Interviewer: The target is a bacterial 6-carboxy-5,6,7,8-tetrahydropterin synthase: MLLLTKKTRFCCSHTLRKKEWNDQKNFEVFGQCSNLHGHNYILEVTVRGDINDESGMIINLNTVGKIVNEKIVNVIDHTNLNTDIPAFTDRVPTLENMVMVFWDWLEQALPPGTLAKLTLYETENNKIEYTKE

The starting binder is a nanobody, numbered sequentially along its chain: QVQLVESGGGLVQAGGSLRLSCAASESLSSFSIIGWFRQAPGPEREFVATIVQSLDGDYYRNSVKGRFTISRDNAKNTVYLQMNNMKPEDTAVYYCAARERVDIGEFSGRFYWGQGTQVTVSS

Modelled complex:
Amino acid sequence: MLLLTKKTRFCCSHTLRKKEWNDQKNFEVFGQCSNLHGHNYILEVTVRGDINDESGMIINLNTVGKIVNEKIVNVIDHTNLNTDIPAFTDRVPTLENMVMVFWDWLEQALPPGTLAKLTLYETENNKIEYTKE
Amino acid sequence: QVQLVESGGGLVQAGGSLRLSCAASESLSSFSIIGWFRQAPGPEREFVATIVQSLDGDYYRNSVKGRFTISRDNAKNTVYLQMNNMKPEDTAVYYCAARERVDIGEFSGRFYWGQGTQVTVSS
């Protein structure tokens, strides 16, 4: 099976906090991440499919790049996730929740069955991978 | 430079209605996000309702769902917020905000903010 990956970068800020919890509980659960901070994220979007006999491609990488730019970068780059982005006003913007929200946005924009995996790095040392199988 | 001008704020009794308008200085299609945020007394503004054109969707804060409706008139470059069944906790300065849509490799799109309009809900 061929897998094709498009890498995209963006930055945003967030606070890992629940509104229902006081400062002490938020710090106990999230530590320093309960303070406002940001990351330079790397998002790898992995797609699958059969090679088209005429083009020799699974999908045009420029098309994937445009979709990711429109659905991710144009929505969240240089934003505060907690205050600016609807998906995170009532959902803690953890790496886990971010990657699942991004999956939903991209799955709706890509041809059915095309999206194979998302990999989201918040640092070079920390990543999450998500597949829907 | 994008300008956003809010109107329609004021005083309303609990259970009442107001309609806010936001006129943009350019086509609404230039924005990836446009809509309404509010700031009550305190440090933090909050999302109220937005049209996220990049996601082809309208989004609402849970506390306003079913009471507030966002809409647009593309010919007039105007976004509206219809606020029904208003509650004292809806009291805030309401800001129109829009995020510029940008191409791959350009600088990040700017958020533009209106000057804000006061909405006060008396009990």

Where do they meet?

Designer: Mainly along the target's helical stretch from Gly65 to Ile76 and the following residues through Asp90, with Trp105 alongside. Every structure and outcome here is inferred by computation, not measured.

Interviewer: Each round is compared with the incumbent, the best design so far. Should Tyr59 to Arg, in CDR2, be considered a gain-of-binding mutation?

Designer: No, it is predicted to lose binding heavily. Tyrosine rests against target Pro86, whereas the arginine variant cannot be placed reliably. A flexible, charged chain is probably a poor substitute for a ring against proline.

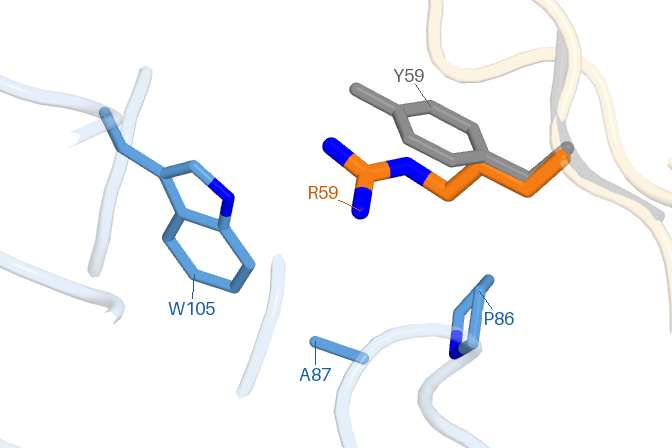
Tyr59 to Arg overlaid on the earlier pose near target Pro86 and Trp105, with the old side chain gray, the new orange and target residues blue. The close-ups each come from a single predicted structure, whose polar contacts are dashed; the description keeps to bonds found in a majority of the models.

Interviewer: Predict how Arg101 to Leu, in CDR3, affects complex formation.

Designer: It is predicted to be disfavoured. Arginine forms a salt bridge with target Glu70. Leucine gives no dependable pose and has no charge to offer, which may explain the loss.

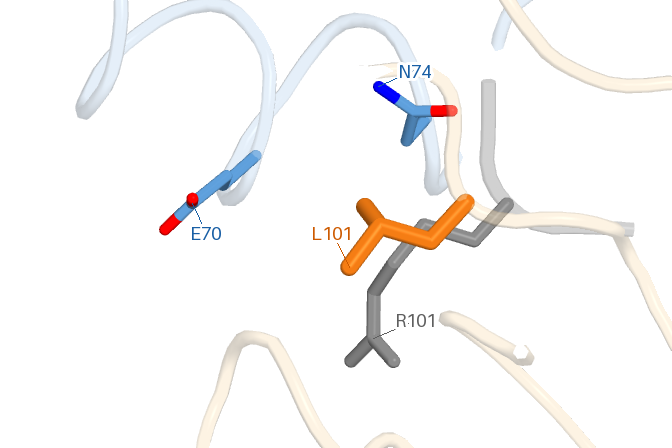
Arg101 to Leu beside target Glu70 and Asn74.

Interviewer: Is Ser54 to Val, in CDR2, tolerated without loss of affinity?

Designer: No, predicted affinity falls sharply. Serine nestles against target Glu70, hydrogen-bonding to its side chain and backbone, while its own backbone bonds to target Lys71. Valine lacks the hydroxyl, a likely reason the pose becomes uncertain.

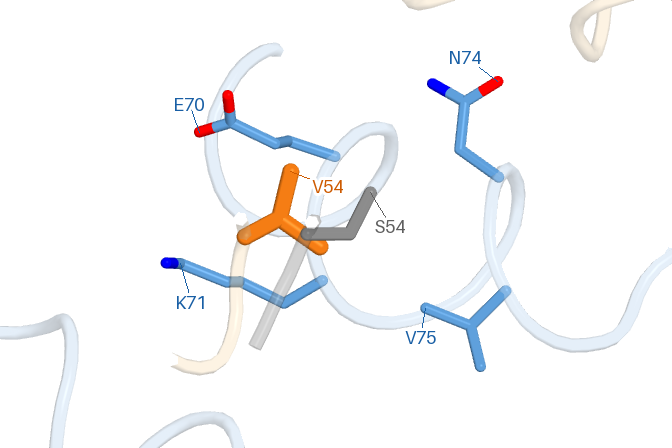
Ser54 to Val near target Glu70, Lys71 and Asn74.

Interviewer: True or false: Ser54 to Arg would cost some binding.

Designer: True, the predicted loss is large, with no convincing pose. Arginine could in principle pair with target Glu70, but both replacements suggest this spot needs something small and polar.

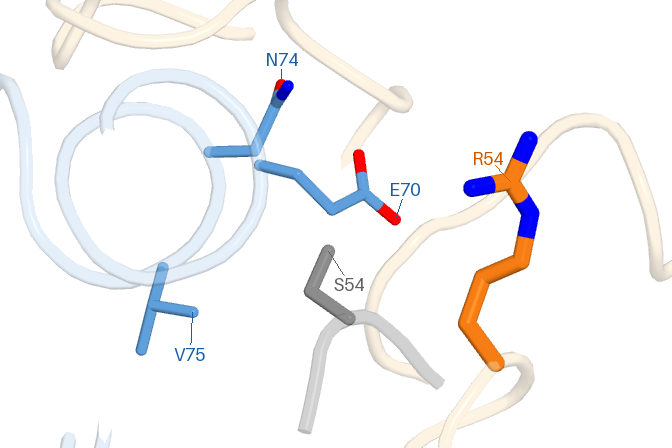
Ser54 to Arg overlaid on the earlier pose near target Glu70 and Asn74.

Interviewer: Does Tyr59 to Trp gain binding?

Designer: No, it is predicted to lose binding, though less than arginine did. Its pose is also unreliable. An aromatic ring may partly suit target Pro86, with tyrosine's size fitting better.

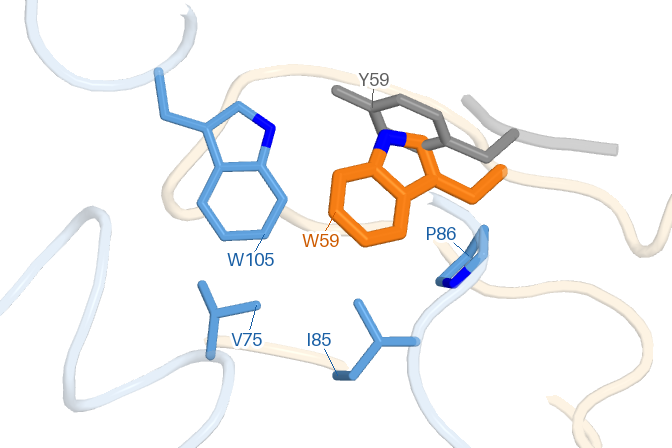
Tyr59 to Trp near target Ile85, Pro86 and Trp105.

Interviewer: What does Phe111 to Ile, in CDR3, do to complex formation?

Designer: It is predicted to be strongly disfavoured. Phenylalanine lies against target Thr79, and with isoleucine no clear arrangement emerges. The ring's reach or flatness seems to matter beyond hydrophobicity.

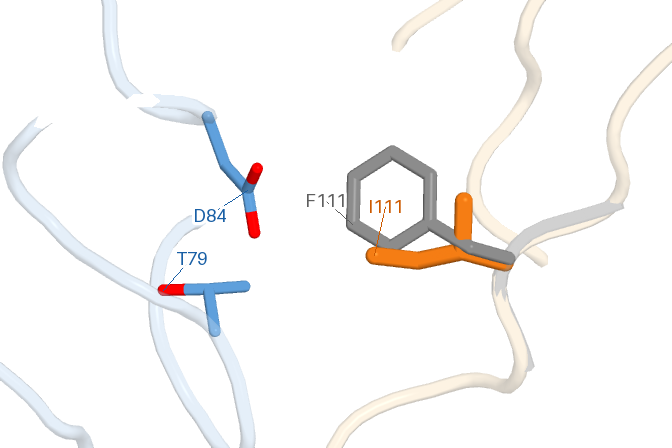
Phe111 to Ile overlaid on the earlier pose near target Thr79 and Asp84.

Interviewer: Is Leu55 to Phe, in CDR2, tolerated together with Phe111 to Gly?

Designer: No, modelled affinity drops steeply. Leucine sits against target Lys71, Val75 and Trp105, and phenylalanine against target Thr79. The pair disturbs two packing sites and leaves no trustworthy pose, so neither mutation can be blamed alone.

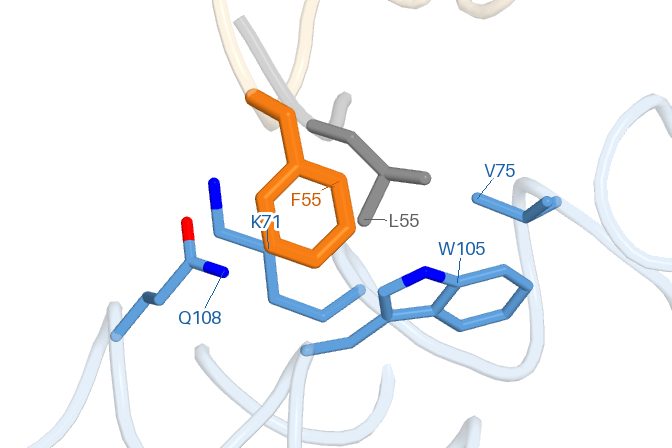
Leu55 to Phe overlaid on the earlier pose near target Lys71, Val75 and Trp105.

Interviewer: True or false: Ser32 to Gly, in CDR1, would cost binding.

Designer: True, a large loss is predicted. Serine touches target Asn74 and hydrogen-bonds to its backbone. Glycine, which yields no settled pose, removes the side chain and may loosen the loop.

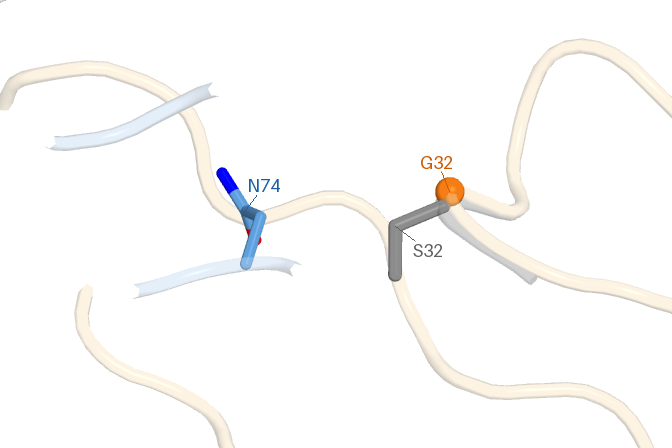
Ser32 to Gly overlaid on the earlier pose beside target Asn74.

Interviewer: Should Glu100 to Leu, in CDR3, count as a gain?

Designer: Yes, it is predicted to gain binding and becomes the incumbent. Both residues only graze target Asn74, though binder Phe111 now also reaches target Asp84. Shedding negative charge near an acidic surface might help, but the effect looks indirect.

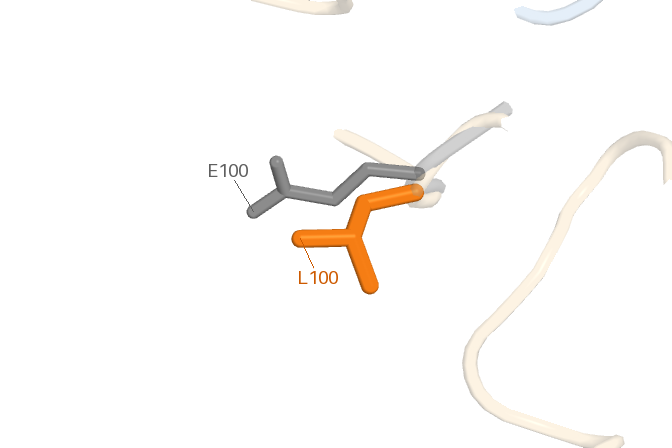
Glu100 to Leu, with no target residue close enough to draw.

Interviewer: Predict the outcome of Asp103 to Ser, also in CDR3.

Designer: Complex formation is predicted to be favoured, and the mutation is kept. Either residue merely brushes target Asn69, so contacts don't explain it. Losing another negative charge is one possibility.

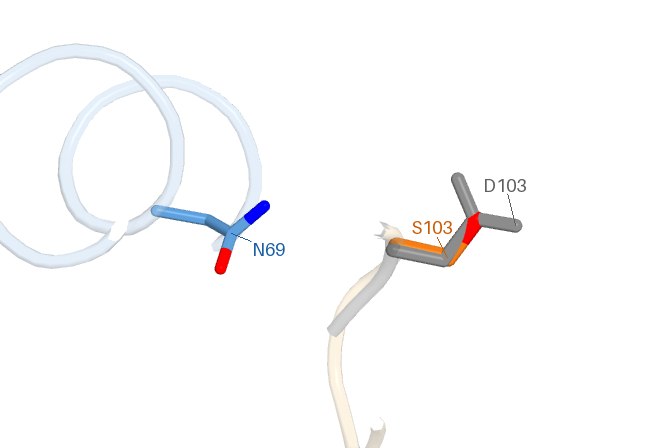
Asp103 to Ser beside target Asn69.

Interviewer: Is Leu55 to Tyr tolerated on its own?

Designer: No, much of the predicted affinity is lost, and the pose is uncertain. Leucine's niche among target Lys71, Val75 and Trp105 may be poorly shaped for a larger, rigid ring.

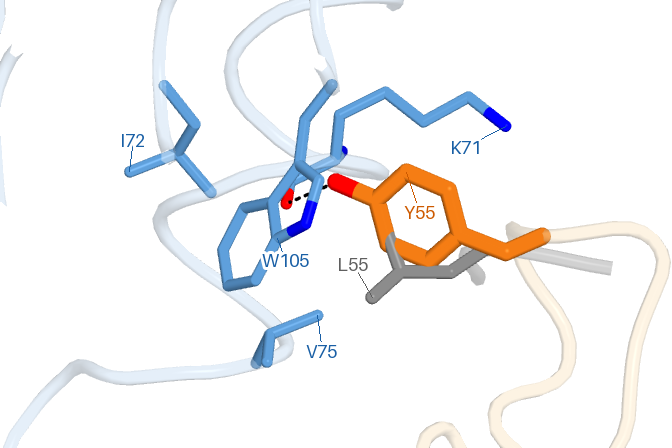
Leu55 to Tyr among target Lys71, Val75 and Trp105.

Interviewer: True or false: Ser32 to Ala would cost binding.

Designer: True, binding is predicted to weaken. Alanine loses the hydrogen bond and scarcely reaches target Asn74. Binder Ile104 also leaves target Gly65, Lys66 and Asn69, while binder Phe47 and Glu106 find new contacts. Taken with glycine, this points to serine's hydroxyl.

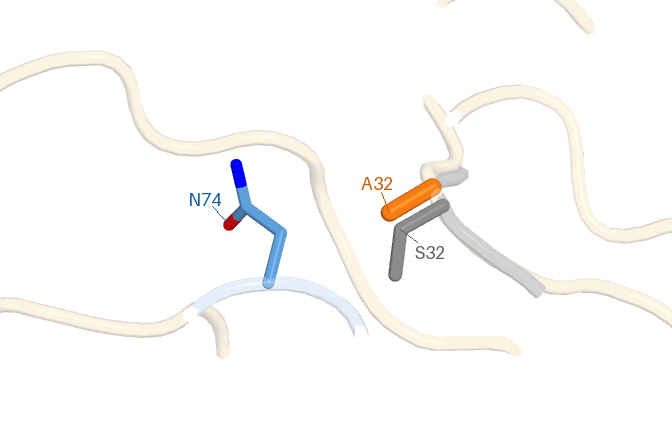
Ser32 to Ala beside target Asn74.

Interviewer: Is Arg99 to Lys, in CDR3, a gain-of-binding mutation?

Designer: Yes, a gain is predicted, and it joins the incumbent. Arginine hydrogen-bonds to the backbone of target Val73, Asn74 and Asp77. Lysine keeps the last two and adds packing against target Thr79. Its slimmer positive tip may fit better among those carbonyls.

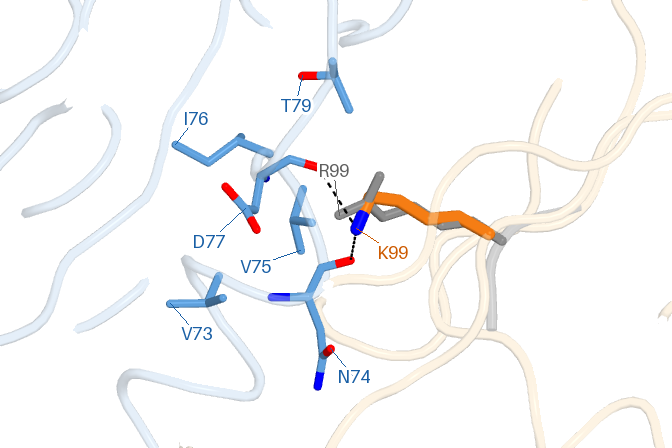
Arg99 to Lys near target Val73, Asn74, Asp77 and Thr79.

Interviewer: How does complex formation fare with Thr50 to Leu, in CDR2, plus Leu55 to Tyr?

Designer: It is predicted to be strongly disfavoured. Leu50 packs against target Pro86, which threonine hardly touched. Tyr55 keeps leucine's partners and hydrogen-bonds to target Lys71's backbone. However, binder Ser54 loses its bond to target Glu70's side chain, and binder Asp56 its salt bridge with target Lys71. Tyrosine's earlier result makes it the suspect, while Leu50's own effect is unknown.

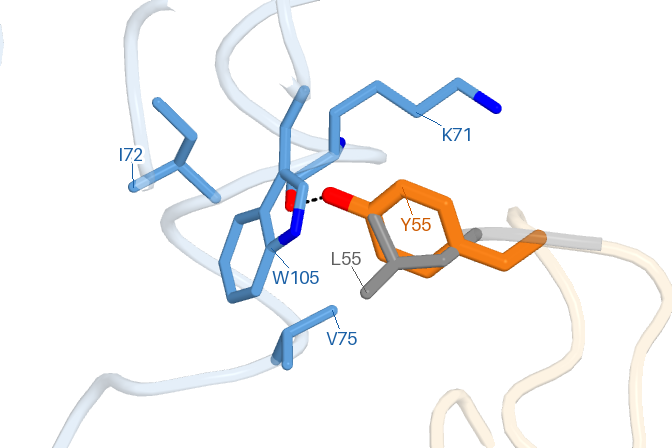
Leu55 to Tyr, from the paired mutation, near target Lys71, Val75 and Trp105.

Interviewer: Is Ser103 to His tolerated?

Designer: Yes, with predicted affinity about unchanged, so the incumbent keeps serine. Histidine likewise only skims target Asn69, though binder Lys99 gains contact with target Asn74. Size seems to matter little here.

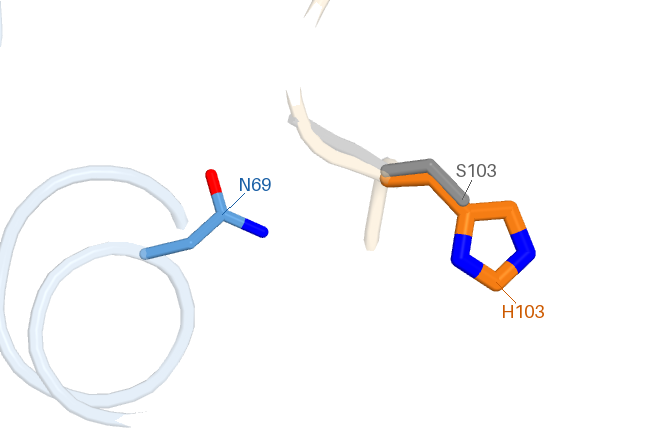
Ser103 to His beside target Asn69.

Interviewer: True or false: Lys99 to Ser would cost binding.

Designer: True, the predicted loss is severe, and no reliable pose remains. Serine is probably too short to reach the backbone of target Asn74 and Asp77, and it lacks the charge lysine and arginine share.

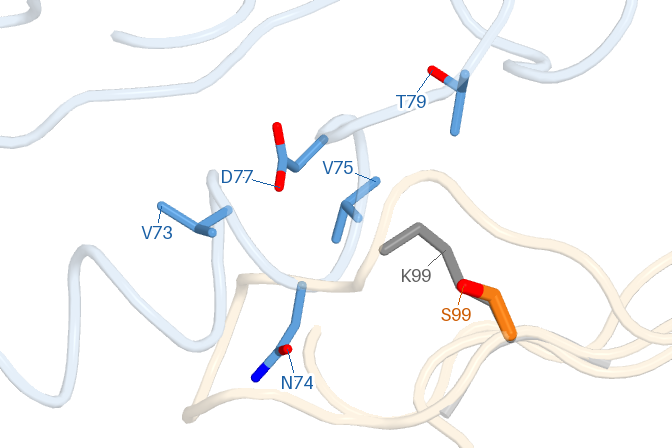
Lys99 to Ser overlaid on the earlier pose near target Asn74, Asp77 and Thr79.

Interviewer: Should Val52 to Ile, in CDR2, with Ser108 to Gly, in CDR3, be considered a gain?

Designer: Yes, the pair is predicted to gain binding and is kept. Valine only grazed target Val75, whereas isoleucine packs against target Pro86. Glycine gives up serine's hydrogen bond and packing with target Asp77. Binder Lys99 gains contact with target Asn74 and Val75, while binder Ile104 leaves target Lys66. Added packing may outweigh the losses, but neither mutation can take sole credit.

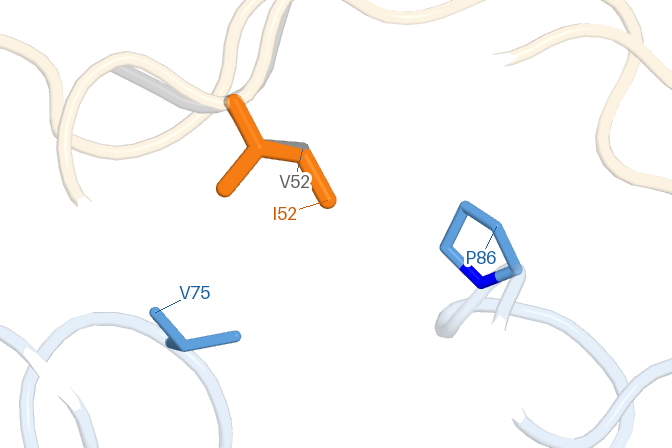
Val52 to Ile near target Val75 and Pro86.

Interviewer: Which design is best overall?

Designer: That one, carrying Val52 to Ile, Arg99 to Lys, Glu100 to Leu, Asp103 to Ser and Ser108 to Gly. It is predicted to bind far better than the start, with a confidently modelled interface.

Its sequence is: QVQLVESGGGLVQAGGSLRLSCAASESLSSFSIIGWFRQAPGPEREFVATIIQSLDGDYYRNSVKGRFTISRDNAKNTVYLQMNNMKPEDTAVYYCAAKLRVSIGEFGGRFYWGQGTQVTVSS

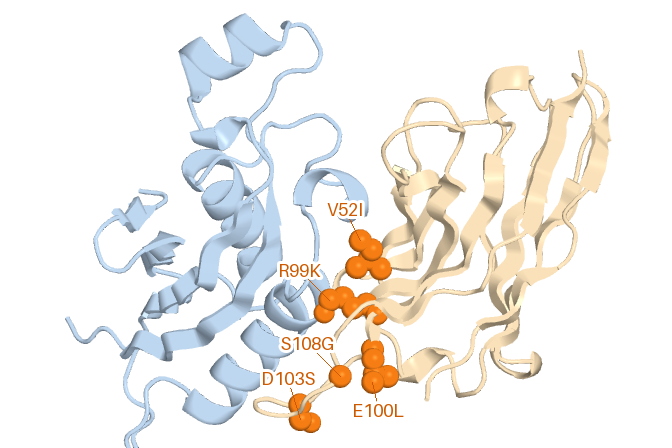
The final complex, target pale blue and binder pale orange, with side chains differing from the start as orange spheres.

Interviewer: What does this target want from a binder?

Designer: The predictions favour precise polar contacts along the helix: serines at binder positions 32 and 54 for target Asn74 and Glu70, arginine at 101 for target Glu70, and lysine at 99 for the backbone of target Asn74 and Asp77.

For packing, they favour binder Leu55 against target Val75 and Trp105, Tyr59 against target Pro86, and Phe111 against target Thr79 and Asp84. Binder Ile52 adds to the Pro86 patch, though its evidence is shared with Gly108. At peripheral binder positions 100 and 103, uncharged residues fare better than acidic ones.

They argue against removing those serine hydroxyls, enlarging binder positions 54 or 55, dropping the positive charge at 99 or 101, and replacing the rings at 59 and 111.